Scientist: One glutamate catches my eye on this target. It sits in a strand, and one loop of the nanobody gathers around it. The target is a dinitrogenase iron-molybdenum cofactor biosynthesis domain-containing protein from bacteria. Numbering runs straight along each chain, with no antibody scheme.
Target: MLNMSNVRLAIPSVRPGGLSAECSGHFGRCDCFTIVEINDGKRVKDTVIDNPPHYEGGCLRPVNLLSEHQVNALVVQGIGAWPLSGFRQAGIEVYQANEPTVQKVVDAFCAGKISPIDDRQVCQHH
Starting nanobody: QVQLAESGGGLVQAGGSLRLSCAASGRTDSINFMGWFRQAPGKERDFVAGIGWLSGRAYYADSVKGRFTITRDNYKNTLYLQMDSLKPEDTAVYYCKGIYFDSTTRLRITVWGQGTLVTVSS

Modelled complex:
């Protein structure tokens, strides 16, 4: 049984973000993140944060960005080993799903239908 | 507010075993992460093992896979690290890390224990 209290879920999104937005396939190069608060398995509210373009040397920048916004769960379509380790050590649990919209990801997450990313599913490159 | 206290460290010969405990106290219902890190003399603090708070899934550093087992007792709010087949390279101060949500500030707060020394002699 999942403990759904006080979840702040991040979903990489295509601009402008929000629940109706298309999910982005790459967490590090997405336009924005939709941040969804879930209490007791129920969506409470959502916000959008920008993900400005990457600079050289910023390979763990998404870990810091999401931590600064109190994120504790992330749903990606794919992720590399090093970012995955960074998220885990920052207390951000990483899940894998290929739903087309943010709303569908949130619905599947709340229904307990999204699994933690398997280490065998990790990409060789970011 | 959450406090962490480690115990179970000590001196052991190579090939031996130790079990570390990390007891969490205070507002423990808000904990989003508990894990073990270690710091050898002159080295950086490195990740050892953690448990996903939503999934309950254990994660391990490659250097300890197959030798260390992390478990959690949700009723006692205690994290355990069973360390088997210990090697001299495992000598370090072991720290428990927790991350919890403070509803007053609305921030996630990182807390560390004071550490427990593990010495593995050859």
């Amino acid at each position: 049984m999942l403990n759904m209290s006080n979840v702040r879920l991040a979903i990489p999104s295509v601009r402008p973000g929000g629940l109706s937005a298309e999910c982005s396939g790459h967490f590090g190069r997405c336009d924005c993140f939709t941040i969804v608060e879930i209490n007791d398995g129920k969506r409470v509210k959502d916000t959008v944060i920008d993900n400005p373009p990457h600079y050289e040397g910023g390979c763990l920048r998404p870990v810091n960005l999401l931590s600064e916004h109190q994120v504790n769960a992330l749903v990606v379509q794919g992720i590399g080993a090093w970012p995955l380790s960074g998220f885990r050590q920052a207390g951000i649990e990483v899940y894998q799903a290929n739903e087309p919209t943010v709303q569908k990801v949130v619905d599947a997450f709340c229904a307990g239908k999204i699994s933690p990313i398997d280490d065998r599913q990790v990409c060789q490159h970011h | 507010q959450v406090q962490l206290a480690e115990s179970g460290g000590g001196l052991v010969q190579a090939g031996g075993s130790l079990r570390l405990s990390c007891a969490a106290s205070g507002r423990t219902d808000s904990i989003n992460f508990m894990g073990w890190f270690r710091q050898a003399p002159g080295k950086e603090r490195d990740f050892v093992a953690g448990i996903g708070w939503l999934s309950g899934r254990a994660y391990y550093a490659d250097s300890v896979k197959g030798r260390f087992t992390i478990t959690r007792d949700n009723y006692k709010n205690t994290l355990y690290l069973q360390m088997d087949s210990l090697k001299p390279e495992d000598t370090a101060v072991y720290y428990c890390k927790g991350i919890y949500f403070d509803s007053t500030t609305r921030l996630r707060i990182t807390v560390w224990g004071q550490g427990t020394l593990v010495t593995v002699s050859s």
The glutamate is E93. What holds it?

Colleague: CDR2 does. The binder's W53, L54 and S55 each make a backbone hydrogen bond to E93, and the side chains of S55 and Y59 bond to it too. CDR3 covers the neighbouring stretch: the side chains of K97 and R108 reach the target's backbone from Q89 to G91, and R108 also holds V71. Every structure and every binding effect here is a computer prediction, not a measurement. The starting design is our first reference.

Scientist: The first mutant combines F33Y in CDR1 with F101Q in CDR3. F33 rests on the target's G91, while F101 has no steady contact. True or false: this pair would boost the predicted affinity for the target?

Colleague: False; predicted affinity stays about level, and the reference stands. Y33 still rests on G91, and Q101 only grazes N6. Tyrosine keeps the aromatic ring, which probably explains why so little changes at 33.

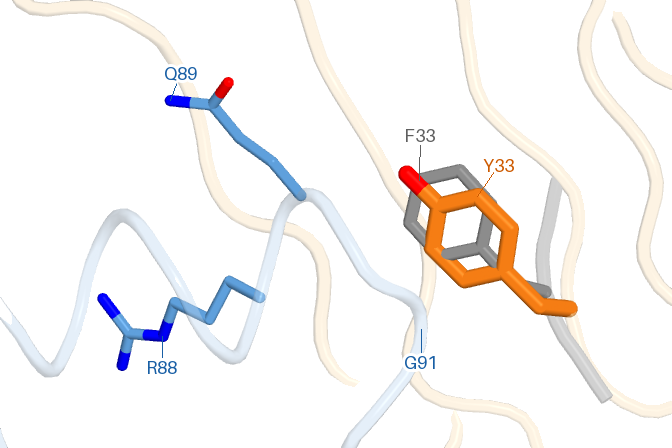
F33Y, with target residues R88, Q89 and G91; the old side chain is gray, the new one orange and the target's residues blue. Dashes in these pictures mark polar contacts in a single prediction; the text follows the consensus of the predictions, so the two can differ.

Scientist: Next, S55T in CDR2 with K97W in CDR3. S55 bonds to E93 through both backbone and side chain and touches P116; K97's side chain bonds to the backbone of Q89. Briefly: S55T plus K97W and binding?

Colleague: Impairs it, by a wide margin in the prediction. The reference is unchanged. The model finds no placement it trusts for this mutant, so there are no new contacts to read. Tryptophan cannot replace lysine's charge, and that may matter, but the pair doesn't separate the two effects.

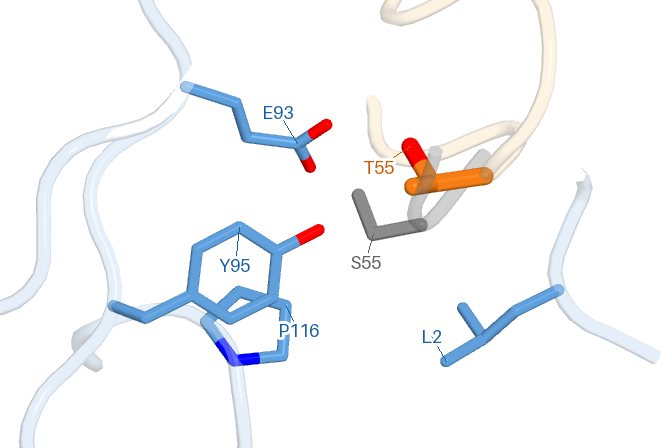
S55T laid onto the earlier design's pose, with target residues L2, E93, Y95 and P116.

Scientist: Then G52S in CDR2 with L107D in CDR3. G52 lightly touches E93, and L107 lightly touches Q70. Would the two substitutions tighten or loosen the predicted grip on the target?

Colleague: Neither, likely; the prediction is about even and the reference stays. S52's side chain gains a hydrogen bond to E93, but the backbone bonds from L54 and S55 to that glutamate disappear, as does L54's contact with V7. D107 still only brushes Q70. Gains and losses around E93 may roughly cancel.

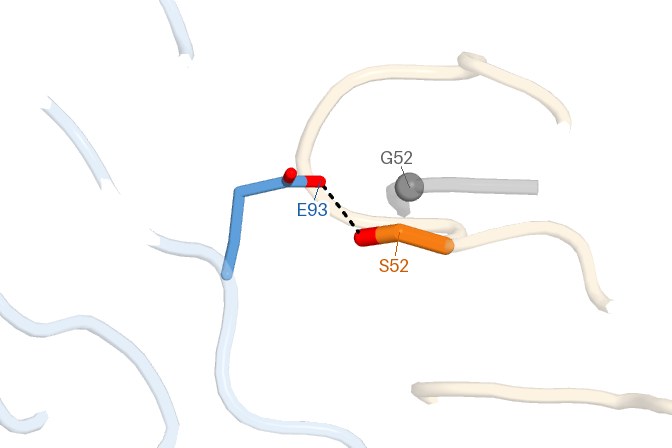
G52S beside the target's E93.

Scientist: F33Y comes back, now with W53F in CDR2. F33 sits on G91, and W53 gives E93 a backbone hydrogen bond. Would this pair help or hurt the predicted interaction with the target?

Colleague: Help. The prediction is better, so both substitutions carry forward and the reference now has Y33 and F53. Y33 stays on G91, and F53 keeps the backbone bond to E93. L54 newly meets N72, while I99 loses A90. Both positions remain aromatic, with a smaller ring system at 53. The contacts don't show which substitution deserves the credit.

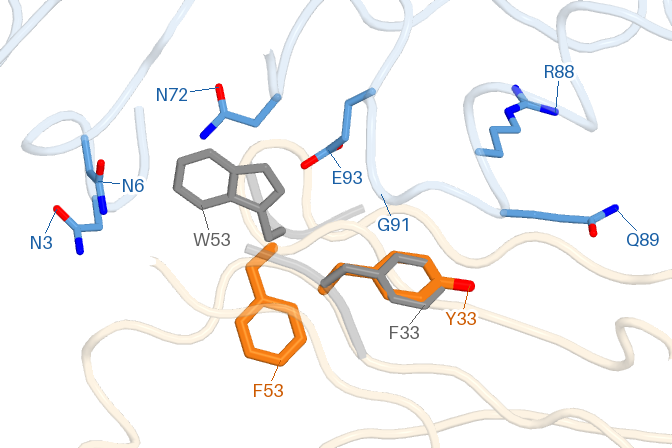
W53F and F33Y, with target residues N3, N6, N72, R88, Q89, G91 and E93.

Scientist: From that reference, Y33Q in CDR1 joins L107G in CDR3. Y33 rests on G91, and L107 now sits firmly against Q70. For my report I need a short answer: what is the expected effect on binding?

Colleague: Expected to diminish binding, and strongly. The reference holds. Q33 does gain side-chain hydrogen bonds to the backbone of R88 and G91, yet G107 only skims Q70. R108 loses its packing on Q70 and its bond to G91, and F101 shifts from N6 to N72. Glutamine has no aromatic ring, and its new bonds may not make up for that.

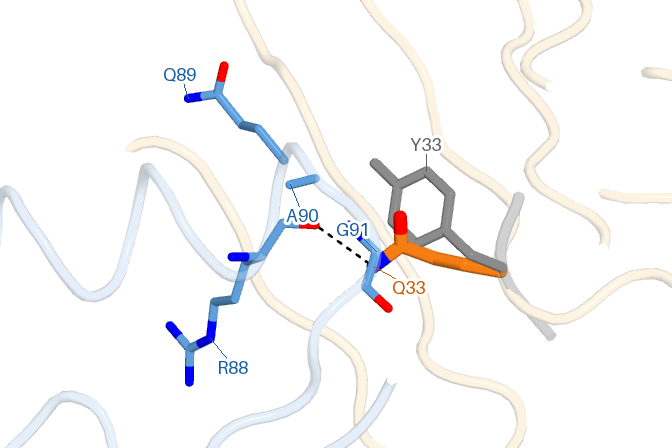
Y33Q, with target residues R88, Q89, A90 and G91.

Scientist: Now R57S in CDR2 with I99V in CDR3. R57 lies against P116, and I99 lightly touches A90 and G91. Is the predicted interaction likely to be reinforced?

Colleague: No, likely left as is, and so is the reference. S57 only grazes P116, and V99 keeps a slight touch on A90. Valine is nearly as greasy as isoleucine, and arginine's reach at 57 seems to contribute little here.

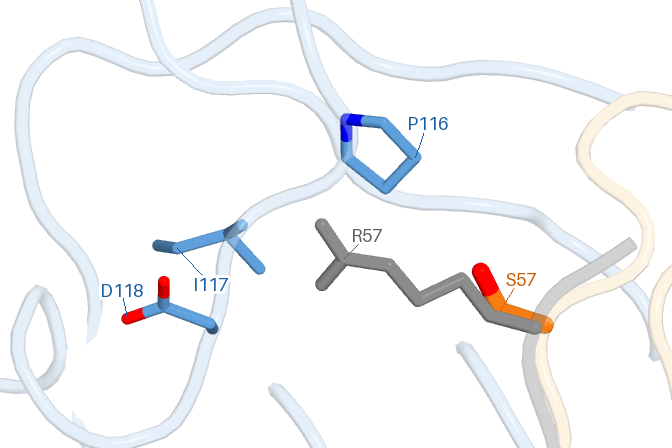
R57S, with target residues P116, I117 and D118.

Scientist: Y33T in CDR1 and Y59W in CDR2 form the next mutant. Y33 rests on G91 and Y59 on the target's R88. True or false: the pair would boost the predicted affinity?

Colleague: False; predicted affinity goes down a long way. The reference stays. T33 still meets G91 and W59 still meets R88, but F101 leaves N6, and R106 loses its salt bridge with the target's E37. Threonine is small and has no ring, which may weaken the CDR1 contact, though the direct contacts don't fully explain so large a drop.

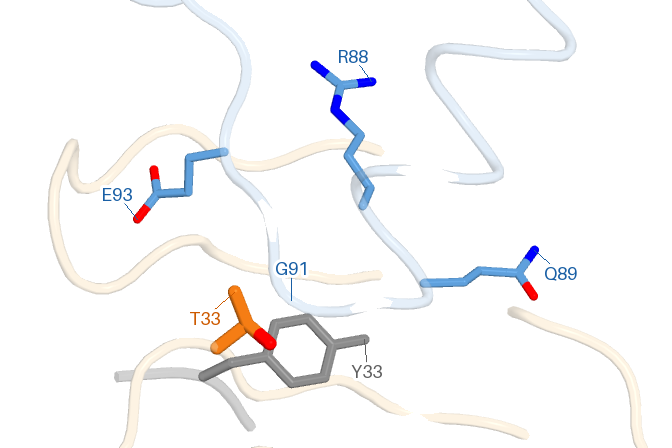
Y33T, with target residues R88, Q89, G91 and E93.

Scientist: G52K and Y59I, both in CDR2. G52 just touches E93, and Y59 covers R88. Briefly: this pair and binding?

Colleague: Impairs it, severely, by prediction. Nothing carries forward. The model gives no trustworthy pose, so the new contacts are unknown. Lysine is far bulkier than glycine and isoleucine lacks tyrosine's ring; either could be the problem.

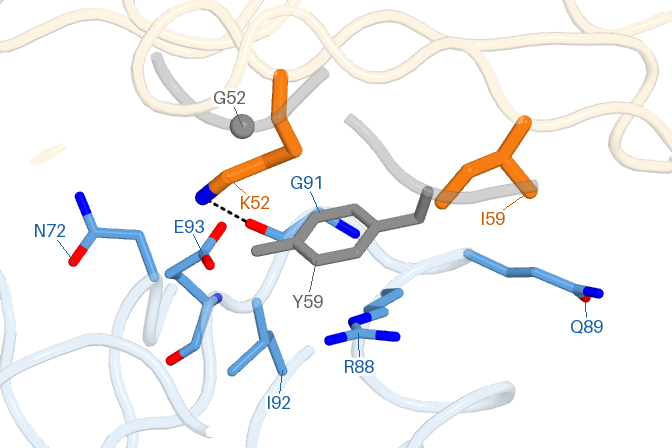
G52K and Y59I, with target residues N72, R88, Q89, G91, I92 and E93.

Scientist: R57S returns, paired with S30D in CDR1. R57 sits on P116, while S30 has no steady contact. Would this tighten or loosen the predicted grip?

Colleague: Neither, likely. The prediction is about the same, and the reference stays. S57 again only skims P116, and D30 still finds no steady partner. A residue that touches nothing probably has little to lose.

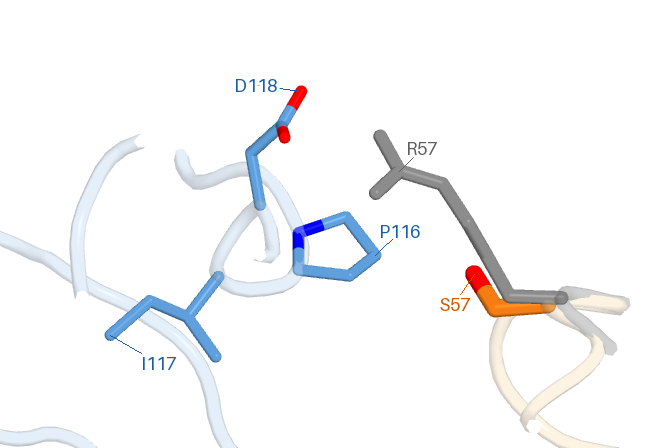
R57S, with target residues P116, I117 and D118.

Scientist: Next, F53K in CDR2 with R106Y in CDR3. F53 makes its backbone bond to E93. R106 has a salt bridge with E37 but also sits near R8, a like charge. Would this help or hurt the predicted interaction?

Colleague: Hurt, and badly. The reference is kept. K53 moves onto the target's M4 and loses the backbone bond to E93, while Y106 only brushes Q70. F101 also leaves N6, though N32 gains N72. Lysine puts a charge where an aromatic ring was, which may suit this spot poorly, but R106Y could share the blame.

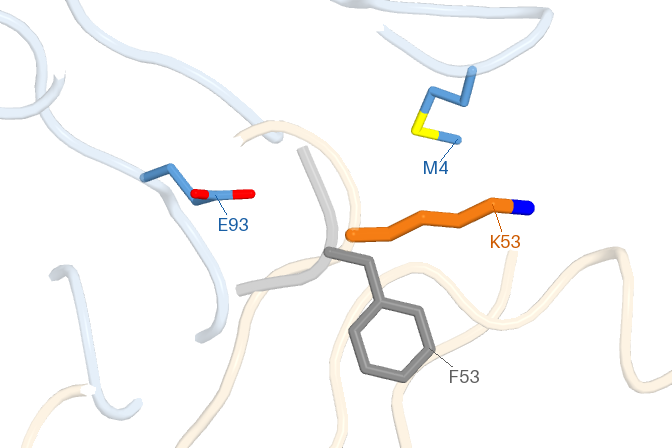
F53K, with target residues M4 and E93.

Scientist: K97G with F101Y, both in CDR3. K97's side chain bonds to the backbone of Q89, and F101 lies on N6. What is the expected effect on binding, in short?

Colleague: Expected to diminish binding, by a large amount. The reference is unchanged. Y101 stays on N6, but G97 touches nothing steadily. R57 gains a salt bridge with D118 and Y33 a bond to the backbone of R88, while F53 loses its bond to E93 and R108 its bond to G91. Glycine has no side chain to reach Q89, which is a likely part of the loss.

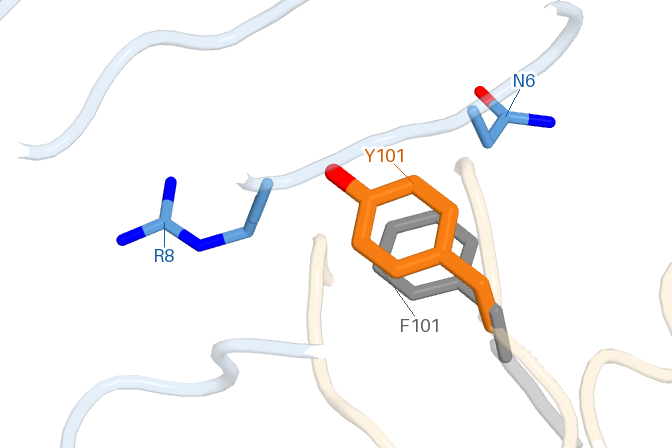
F101Y, with target residues N6 and R8.

Scientist: S55K and Y59D, both in CDR2. S55 bonds to E93 through backbone and side chain and touches P116; Y59 rests on R88. Is the predicted interaction likely to be reinforced?

Colleague: No, likely undermined: the prediction is plainly worse. The reference stays. K55 lies on L2 and P116 and keeps the backbone bond to E93, but the side-chain bond is gone. D59 still meets R88, and R57 leaves P116. Serine's small polar side chain may simply fit E93 better than a long lysine.

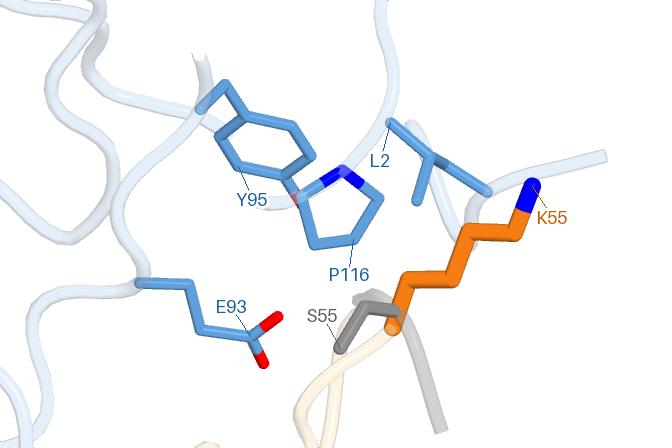
S55K, with target residues L2, E93, Y95 and P116.

Scientist: Y33Q again, now with Y59R. Y33 rests on G91 and Y59 on R88. True or false: this would boost the predicted affinity?

Colleague: False; predicted affinity falls sharply, and the reference stands. No reliable pose emerges, so contacts can't be compared. Both positions lose an aromatic ring, and R59 would bring a positive charge towards the target's R88, which is likely unfavourable.

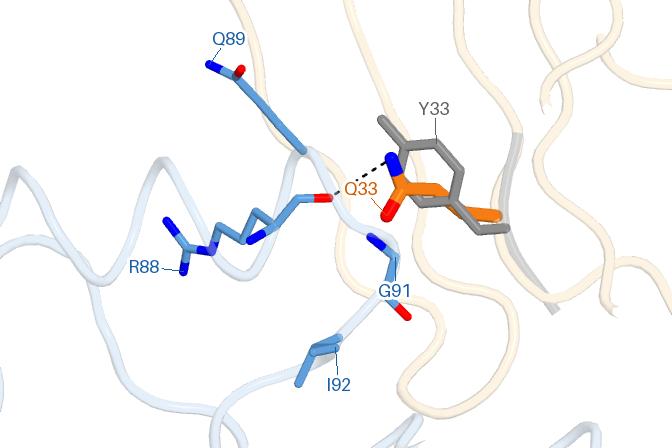
Y33Q, with target residues R88, Q89, G91 and I92.

Scientist: L54A in CDR2 meets R106Y in CDR3. L54 covers N72 and E93 and has a backbone bond to E93; R106 pairs with E37 and sits near R8. Briefly: this pair and binding?

Colleague: Impairs it, heavily, in the prediction. The reference is kept. A54 has only faint contacts with L2, N3, E93 and Y95, and its backbone bond to E93 is lost, as is F53's. Y106 merely grazes R8 and Q70. Alanine is probably too small to fill leucine's place.

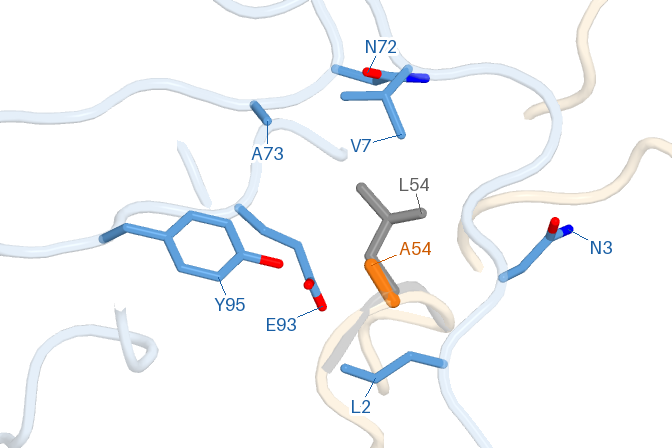
L54A, with target residues L2, N3, V7, N72, A73, E93 and Y95.

Scientist: Y33Q once more, with R106M. Y33 sits on G91, and R106 has its salt bridge to E37 and its like-charged neighbour R8. Would this tighten or loosen the predicted grip?

Colleague: Loosen it, by a lot. No change to the reference. Q33 again bonds to the backbone of R88 and G91, but M106 only skims Q70, F101 leaves N6, and R108 drops its bond to V71. Methionine can't form arginine's salt bridge, and 33 has again lost its ring.

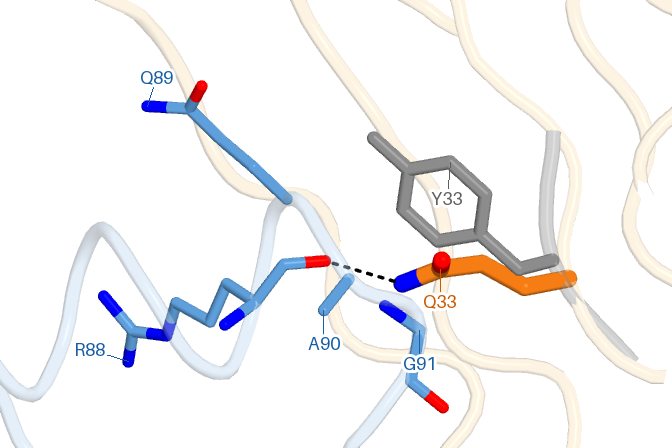
Y33Q, with target residues R88, Q89, A90 and G91.

Scientist: Two arginines become tyrosines: R57Y in CDR2 and R108Y in CDR3. R57 rests on P116. R108 lies on Q70 and V71, has a backbone bond to Q70, and its side chain bonds to the backbone of V71, A90 and G91. Would this help or hurt the predicted interaction?

Colleague: Hurt, plainly though not drastically. The reference remains. Y57 meets R88 and D118 and bonds to the backbone of D119. Y108 keeps the backbone bond to Q70 and finds N6 and N72, but gives up V71, A90 and G91. Tyrosine probably can't replace all of arginine's hydrogen bonds.

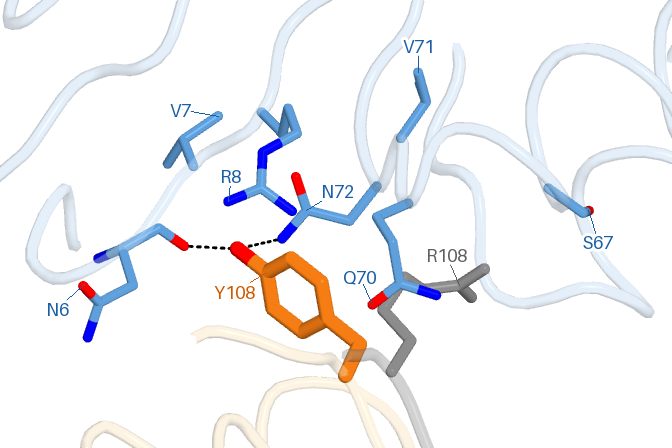
R108Y, with target residues N6, V7, R8, S67, Q70, V71 and N72.

Scientist: L54I in CDR2 with R106H in CDR3. L54 covers N72 and E93 and has its backbone bond to E93; R106 pairs with E37 near R8. What is the expected effect on binding?

Colleague: Expected to enhance binding. The prediction is better, so both substitutions carry forward and the reference now has I54 and H106. I54 keeps its E93 and N72 contacts, adds V7, and gains a backbone-to-backbone bond with N3. H106 bonds to R8 through backbone and side chain. N32 now bonds to N72, though S55 leaves P116. Histidine is polar but usually carries less charge than arginine, which may suit a site beside R8. The pair doesn't divide the credit.

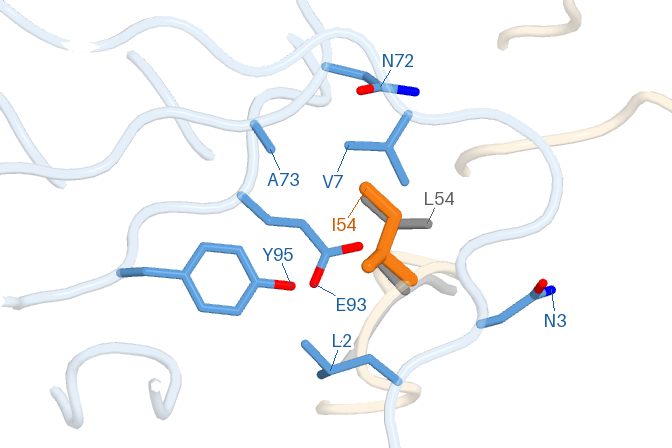
L54I, with target residues L2, N3, V7, N72, A73, E93 and Y95.

Scientist: N32T in CDR1 with S55M in CDR2. N32 bonds to N72 and rests on it; S55 bonds to E93 through backbone and side chain. Is the predicted interaction likely to be reinforced?

Colleague: No, likely undermined; the prediction is worse, and the reference stays. T32 has only slight contacts with N6, N72 and E93. M55 keeps the backbone bond to E93 and reaches Y95 and P116, but its side chain can't hydrogen-bond to the glutamate as serine's does. That is a plausible reason, though N32T may contribute.

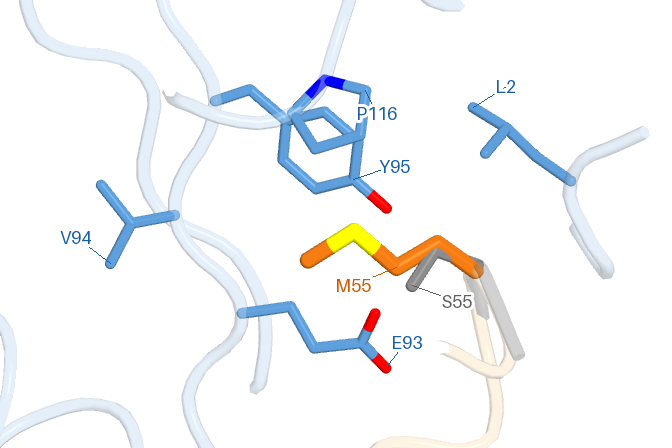
S55M, with target residues L2, E93, V94, Y95 and P116.

Scientist: So which design finishes best?

Colleague: The one carrying F33Y, W53F, L54I and R106H, predicted to be far better than the start.
Final design: QVQLAESGGGLVQAGGSLRLSCAASGRTDSINYMGWFRQAPGKERDFVAGIGFISGRAYYADSVKGRFTITRDNYKNTLYLQMDSLKPEDTAVYYCKGIYFDSTTHLRITVWGQGTLVTVSS

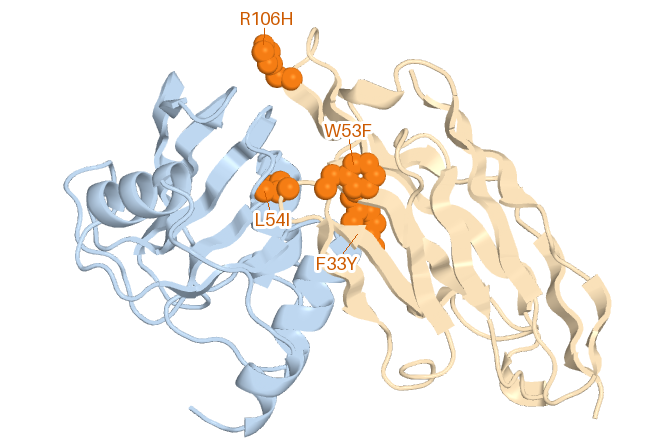
The whole final complex, with the target pale blue, the binder pale orange and the side chains that differ from the start as orange spheres.

Scientist: What does this target want from a binder, then?

Colleague: The predictions favor a CDR2 that holds E93. Keep serine at 55, since threonine, lysine and methionine all appear in weaker mutants. At 54, favor a branched, greasy residue such as isoleucine and avoid alanine. At 53, phenylalanine looks suitable and lysine doesn't.

Around R88 and G91, favor aromatic rings. Tyrosine at 33 fits, whereas glutamine and threonine there always come with large predicted losses. Keep tyrosine at 59, where tryptophan, isoleucine, aspartate and arginine all sit in losing pairs.

In CDR3, keep K97 and R108 for their bonds to the target's backbone. Near R8, histidine at 106 looks better than tyrosine or methionine. Serine at 57 seems tolerated, so that position offers some freedom.

Scientist: How firm is that?

Colleague: Firm only as a pattern. Every mutant changes two residues, so no single substitution is proven responsible, and whether any of these designs really binds is unknown.